Student: The target is a DUF3846 domain-containing protein, possibly just one domain of it: MGHTPGALLITPEADIVPIDLPANSHERLTVMRSVIRCARVDVVALTSQMDMWLDDEGIYNHPVNKLASLLAVRFGFTHQPYHGPVLLTGGADNDGETVPLTKDKIVALLTSITDLL

The starting design is a 92-residue minibinder: MTRREREDDLAFEIAQQMLVIASAMMEEAERIPGDPERMAELAELRRRLQELKDRFKRRLKGEDGEDGPTYEEILEDVRELRRELEEFKRRR

Folding the sequences together gives this model.
């Protein structure tokens, strides 16, 4: 069944996987840790409305994620490579809860990824 | 399933297929140095991928107007390019 996903996972193997994140914050964090394969997440605020989540200790645990690193460059993050699976979500709402990606953000992400190919 | 949900699914599939193609083309370029005919064939496949990338980007942005290709048409062309790349790989 097709629908706009809440999140988009990009793996070091260059897979692009839509992910539906639970609304409950504890369940959401559990899913995030599972798909990123980490004990503790970290976040890079690519824009005020788009976050990239990854392993806080990714440099030790995972290979470089070339696609995610190049994508981050397009958003102005040029100082370091990123490691491991990354999960792209919307930003945080006023309560600090993760907002799902909107259609416009998915279009922007797919356009940027396509440019990098 | 709504038209929008179907189009989202098609867009994700197109992006995934293009990634597979691009990754495989890079791998093949590393494997066939010194064969100019094979490199020229690969270069032509790369040019066709670039055309499809441009069509996909225009469709994503809604820039094509009514006469542009549908997501279904783009996906079919991407799948054909992937099949040709697989054939290219079998010929060594």
């Amino acid at each position: 069944m097709g629908h706009t996903p809440g999140a988009l996972l990009i793996t070091p193997e260059a897979d692009i996987v839509p992910i539906d994140l639970p609304a409950n914050s504890h369940e959401r964090l559990t899913v995030m840790r599972s798909v990123i394969r980490c004990a503790r997440v970290d976040v890079v605020a690519l824009t005020s409305q788009m976050d990239m989540w990854l392993d806080d200790e990714g440099i030790y645990n995972h290979p470089v994620n070339k696609l995610a690193s190049l994508l981050a460059v397009r958003f102005g993050f040029t100082h370091q490579p990123y490691h491991g699976p990354v999960l792209l979500t919307g930003g945080a709402d006023n309560d600090g809860e993760t907002v799902p990606l909107t259609k416009d953000k998915i279009v922007a992400l797919l356009t940027s990824i396509t440019d990098l190919l | 399933m709504t038209r929008r949900e179907r189009e989202d699914d098609l867009a994700f599939e197109i992006a995934q297929q293009m990634l597979v193609i691009a990754s495989a083309m890079m791998e093949e370029a590393e494997r066939i140095p010194g064969d100019p005919e094979r490199m020229a064939e690969l270069a032509e496949l790369r040019r066709r991928l670039q055309e499809l990338k441009d069509r996909f980007k225009r469709r994503l942005k809604g820039e094509d107007g009514e006469d542009g290709p549908t997501y279904e048409e783009i996906l079919e062309d991407v799948r054909e390019l992937r099949r040709e790349l697989e054939e290219f790989k079998r010929r060594r």

Where do they meet?

Tutor: Every structure and outcome here is predicted rather than measured. The target offers a helical face from Lys103 to Asp115, Leu117 just beyond it, a strand around Ala14 to Ile16, and its N-terminal loop. On the binder's first helix, Phe12 and Leu19 rest against hydrophobic target residues, and Asp8 pairs with target Lys103. Its second helix lays Lys53, Phe56, Lys57 and Leu60 along the target helix. This design is our first reference.

Student: In what direction, if any, would Leu60Val move binding?

Tutor: Downward, by prediction. Binder Leu60 touches target Leu110, and the mutant has no dependable placement. Valine is shorter and less suited to helices, and either could matter.

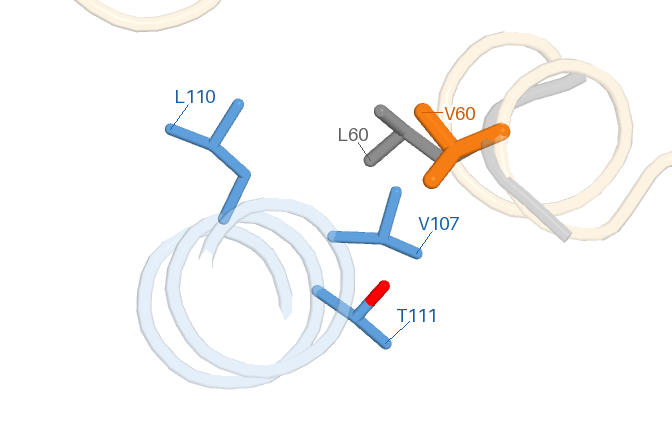
Leu60Val laid onto the earlier pose, with the old side chain gray, the new one orange, and target Val107, Leu110 and Thr111 blue. The close-ups each come from a single predicted structure, whose polar contacts are dashed; the description keeps to bonds found in a majority of the models.

Student: Would Ala22Met compromise the binder's hold?

Tutor: Yes, the predicted hold weakens. Binder Ala22 sits against target Leu117, whereas methionine leaves the docking uncertain. There may be little room for a long side chain.

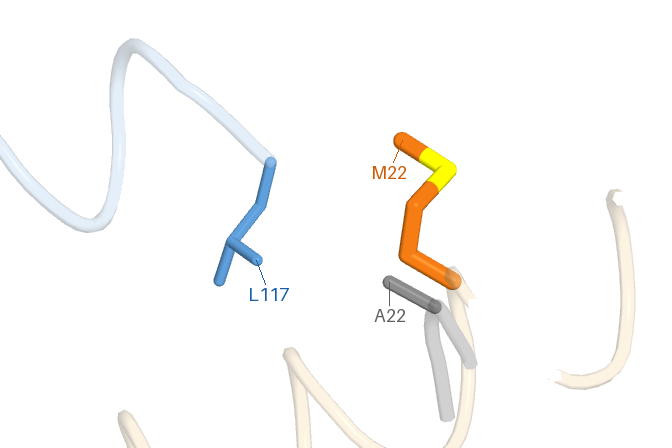
Ala22Met beside target Leu117.

Student: Would Gln16Phe make binding worse or better?

Tutor: Worse, as modelled. Binder Gln16 hydrogen-bonds to the backbone of target Ile16. A phenyl ring cannot make that bond, which may be why no clear pose emerges.

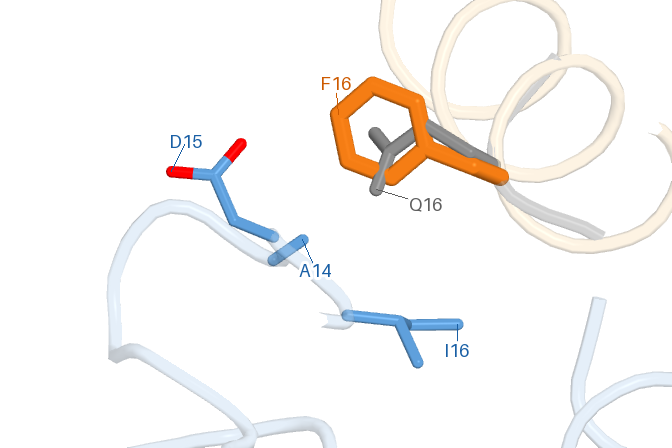
Gln16Phe laid onto the earlier pose, near target Ala14, Asp15 and Ile16.

Student: How does Ala22Leu compare with the reference in affinity?

Tutor: It is predicted to fall short. Alanine's contact with target Leu117 again gives way to an uncertain arrangement. Both larger hydrophobic residues fare worse, suggesting that size is the difficulty.

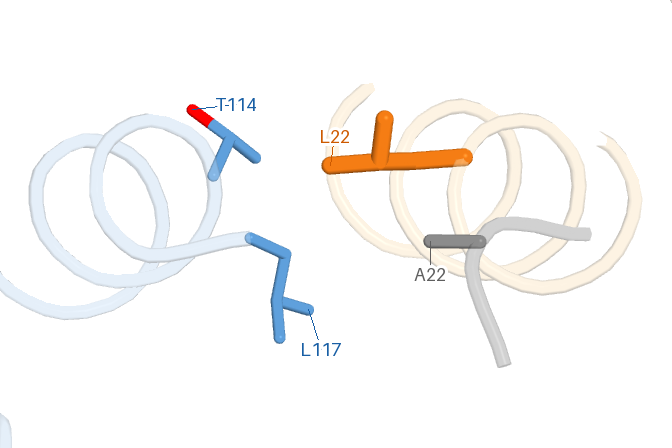
Ala22Leu beside target Thr114 and Leu117.

Student: Which way would Leu19Pro move binding?

Tutor: Predicted binding stays about level, and we keep leucine. Binder Leu19 touches target Ala14, Ile16, Leu67 and Leu117, while the mutant cannot be placed reliably. The contacts don't explain the tie, and since proline usually disrupts helices, it is weak evidence of tolerance.

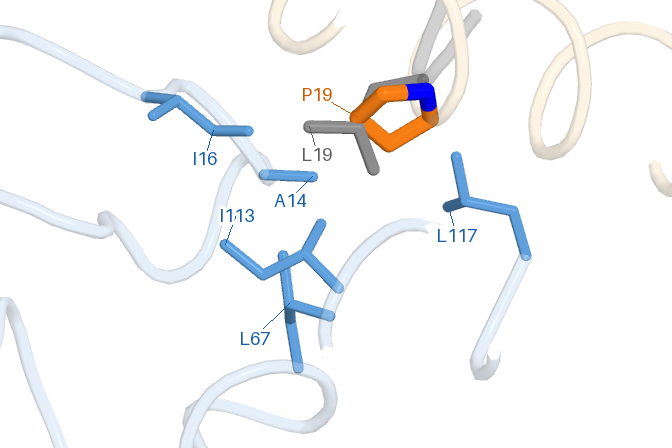
Leu19Pro laid onto the earlier pose, among target Ala14, Ile16, Leu67, Ile113 and Leu117.

Student: Would Ser23Lys likely compromise the hold?

Tutor: Unlikely; the predicted hold tightens greatly, and this mutant becomes the reference. Ser23, on the binder's first helix, has no lasting partner. Lysine reaches the target strand, lying against Ala14, hydrogen-bonding to its backbone and forming a salt bridge with Asp15. Its length and positive charge seem well matched to this acidic edge.

The binder also shifts. Its Asp9 replaces Asp8 in the salt bridge to target Lys103, its Phe12 trades target Leu8 for Val107, and its Ala15 meets target Leu110. Binder Gln16 loses its bond to the strand.

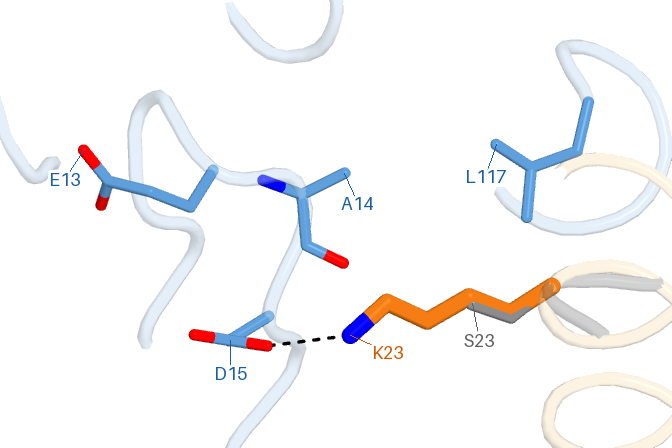
Ser23Lys with the old binder laid onto the new pose, near target Glu13, Ala14, Asp15 and Leu117.

Student: Would Phe56Lys make this binder worse or better?

Tutor: Far worse in predicted binding. In the new reference, binder Phe56 covers target Val107, and with lysine no convincing complex appears. A charged group is probably a poor substitute for a ring against that nonpolar surface.

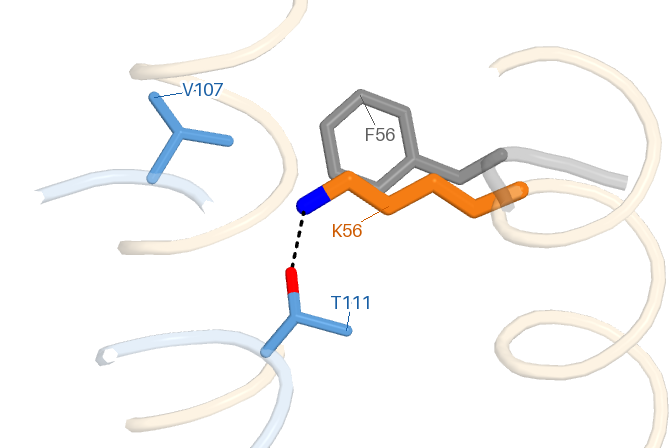
Phe56Lys beside target Val107 and Thr111.

Student: How does the affinity of Ala40Arg compare?

Tutor: It closely matches the reference in the predictions, so alanine stays. Neither residue at this second-helix position steadily engages the target. Binder Leu19 picks up target Ile113, without evident benefit.

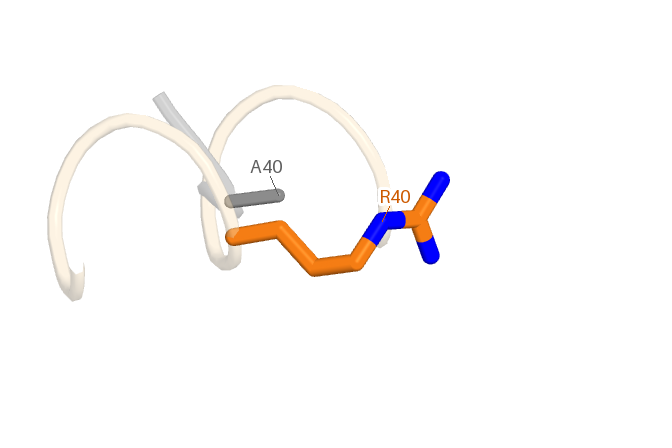
Ala40Arg, with no target residue close enough to draw.

Student: In what direction would Arg46Leu take binding?

Tutor: Sharply downward, as computed. Arg46, on the binder's second helix, hydrogen-bonds to the backbone of target Leu117. Leucine's side chain has neither the reach nor a donor, plausibly explaining why the mutant's pose is unresolved.

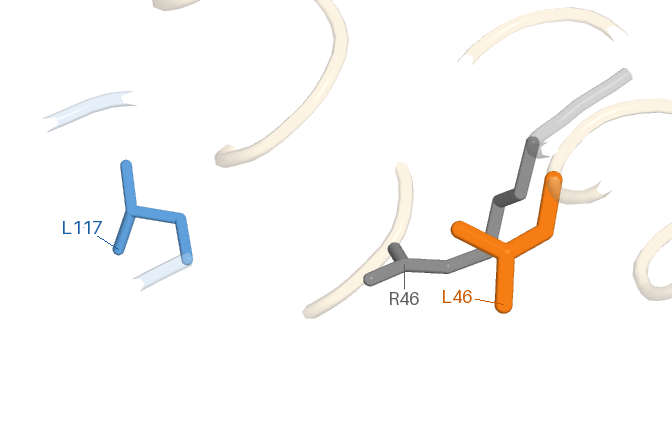
Arg46Leu beside target Leu117.

Student: Would Met18Leu weaken the hold?

Tutor: Unlikely; it is expected to tighten, and the change joins Lys23 in the reference. Both residues, on the binder's first helix, only graze target Thr114, so the contacts don't explain the gain. The less flexible leucine might steady the binder itself.

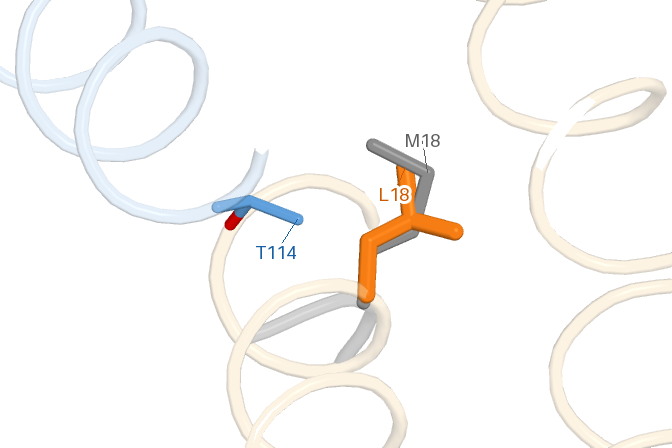
Met18Leu beside target Thr114.

Student: Would binding be worse or better with Ala11Phe?

Tutor: Much worse, by prediction. Binder Ala11, on the first helix, just brushes target Val107, and phenylalanine leaves no trustworthy pose. A light contact need not mean spare room, and the ring probably crowds the interface.

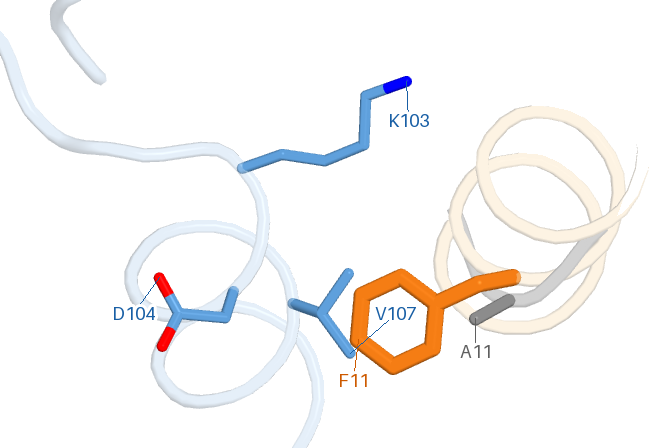
Ala11Phe laid onto the earlier pose, near target Lys103, Asp104 and Val107.

Student: How does Ala15Phe stand against the reference?

Tutor: Its computed affinity falls far short. Binder Ala15, a turn further along, nestles against target Leu110, while the mutant finds no definite seat. The bulky ring may hold the helices apart.

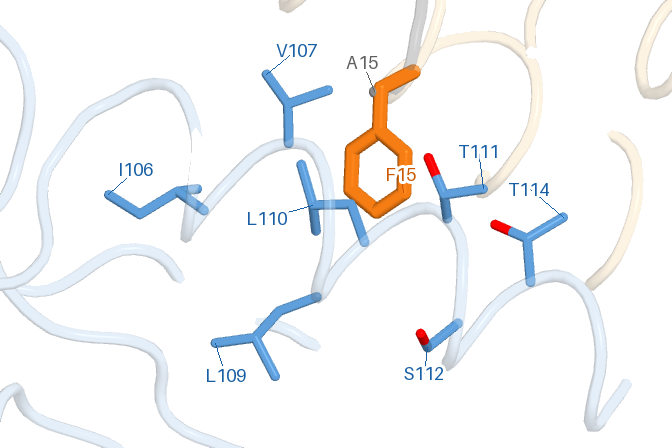
Ala15Phe laid onto the earlier pose, near target residues including Val107, Leu110, Thr111 and Thr114.

Student: Where would Met26Ile move binding, if anywhere?

Tutor: Downward in the predictions. Met26, on the binder's first helix, reaches target Leu117, but isoleucine keeps no regular contact, probably because it is shorter and branches near the backbone. The pose shifts too: binder Asp8 takes the salt bridge to target Lys103 back from Asp9, and binder Phe12 leaves target Val107 for Leu8 and Pro18.

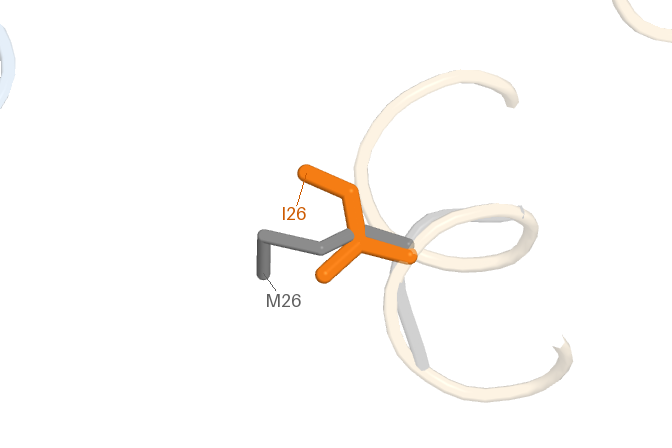
Met26Ile with the old binder laid onto the new pose and no target residue close enough to draw.

Student: Is Lys57Leu likely to compromise the hold?

Tutor: Yes, severely, as modelled. Binder Lys57 lies against target Thr111 and forms a salt bridge with Asp115. Leucine touches target Thr111, Thr114 and Asp115 but cannot answer the negative charge, which seems to matter more than added packing. The binder also slips toward its starting contacts, regaining the Gln16 hydrogen bond while its Ala15 leaves target Leu110.

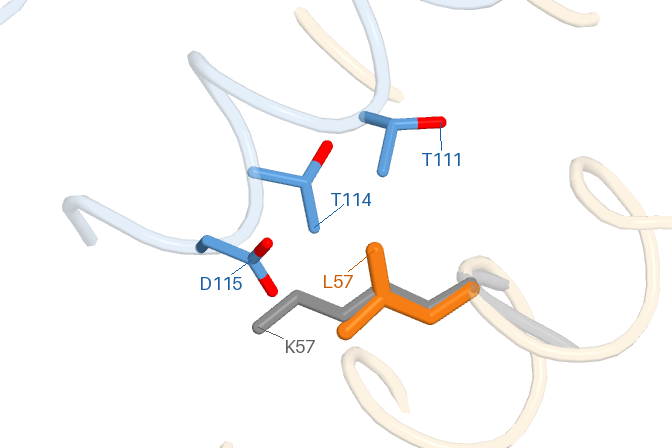
Lys57Leu with the old binder laid onto the new pose, near target Thr111, Thr114 and Asp115.

Student: Would Ala15Met make binding worse or better?

Tutor: Worse, according to the predictions. Where alanine meets only target Leu110, methionine also reaches Ile16, Ile113 and Thr114. But the binder moves, its Asp9 losing the salt bridge to target Lys103 and its Phe12 losing target Ile106. The flexible chain apparently fits at the expense of contacts elsewhere.

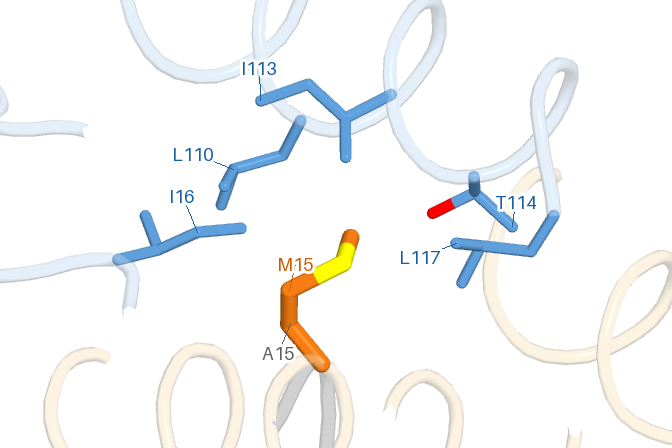
Ala15Met with the old binder laid onto the new pose, among target Ile16, Leu110, Ile113, Thr114 and Leu117.

Student: How does Ala15His compare in affinity?

Tutor: It is predicted to fall far below the reference. Alanine's fit against target Leu110 gives way to an indeterminate pose. Alongside phenylalanine and methionine, this suggests that bulk is costly here, rigid rings most of all.

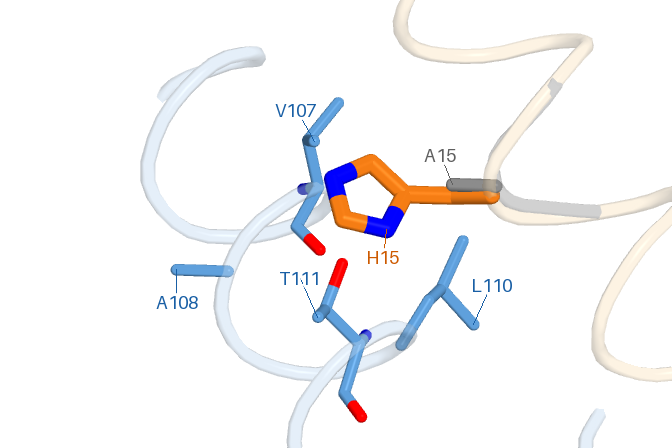
Ala15His laid onto the earlier pose, near target Val107, Ala108, Leu110 and Thr111.

Student: In what direction, if any, would Gln50Glu move binding?

Tutor: Upward, by prediction, and the change is kept. Neither residue at this second-helix position has a consistent target partner, but binder Arg46 recovers its hydrogen bond to the backbone of target Leu117, which is not steady in the Met18Leu reference. Glutamate, one turn away, might orient the arginine through charge attraction, though that is an inference.

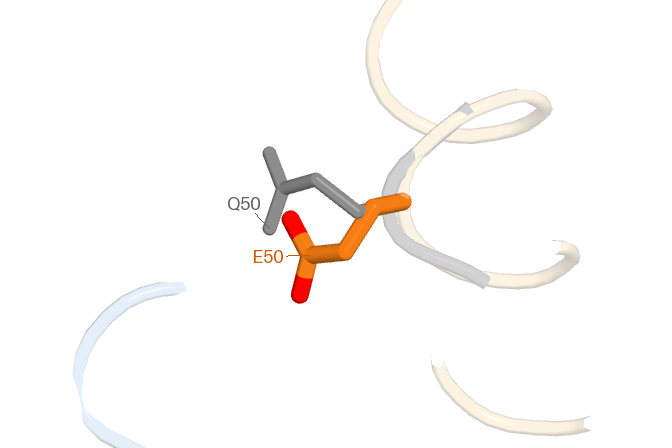
Gln50Glu, with no target residue close enough to draw.

Student: Which design is best overall?

Tutor: The one combining Ser23Lys, Met18Leu and Gln50Glu. It is predicted to bind far better than the start, with a confidently modelled interface: MTRREREDDLAFEIAQQLLVIAKAMMEEAERIPGDPERMAELAELRRRLEELKDRFKRRLKGEDGEDGPTYEEILEDVRELRRELEEFKRRR

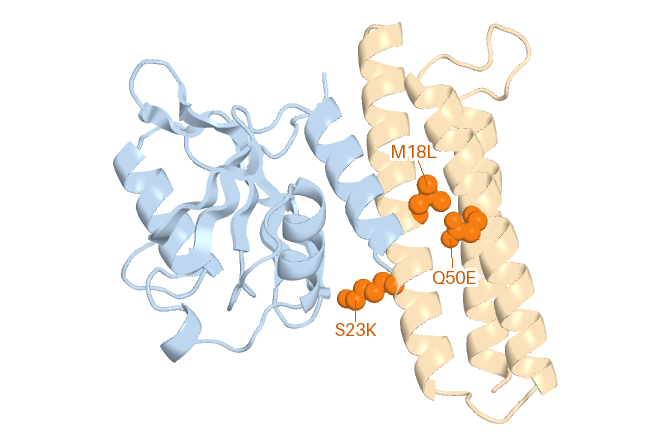
The whole final complex, with the target pale blue, the binder pale orange, and the changed side chains Leu18, Lys23 and Glu50 as orange spheres.

Student: So what does this target want from a binder?

Tutor: The predictions favor a close hydrophobic fit bordered by charged side chains. Binder Phe12, Phe56 and Leu60 gather around target Val107, binder Leu19 meets target Ile16, and the long binder Met26 reaches target Leu117. Around them, binder Lys23 pairs with target Asp15, binder Lys53 and Lys57 with target Asp115, and binder Asp9 with target Lys103, while binder Arg46 bonds to the target backbone at Leu117. The case for Asp9, Phe12, Leu19 and Lys53 rests on contacts alone. Leu18 and Glu50 are favored too, perhaps for indirect support.

The predictions also favor keeping alanine at binder positions 11, 15 and 22, where space appears tight. They argue against adding bulk there, shortening the hydrophobic residues at 26 and 60, putting lysine at 56, or trading the polar groups at 16, 46 and 57 for hydrophobic ones.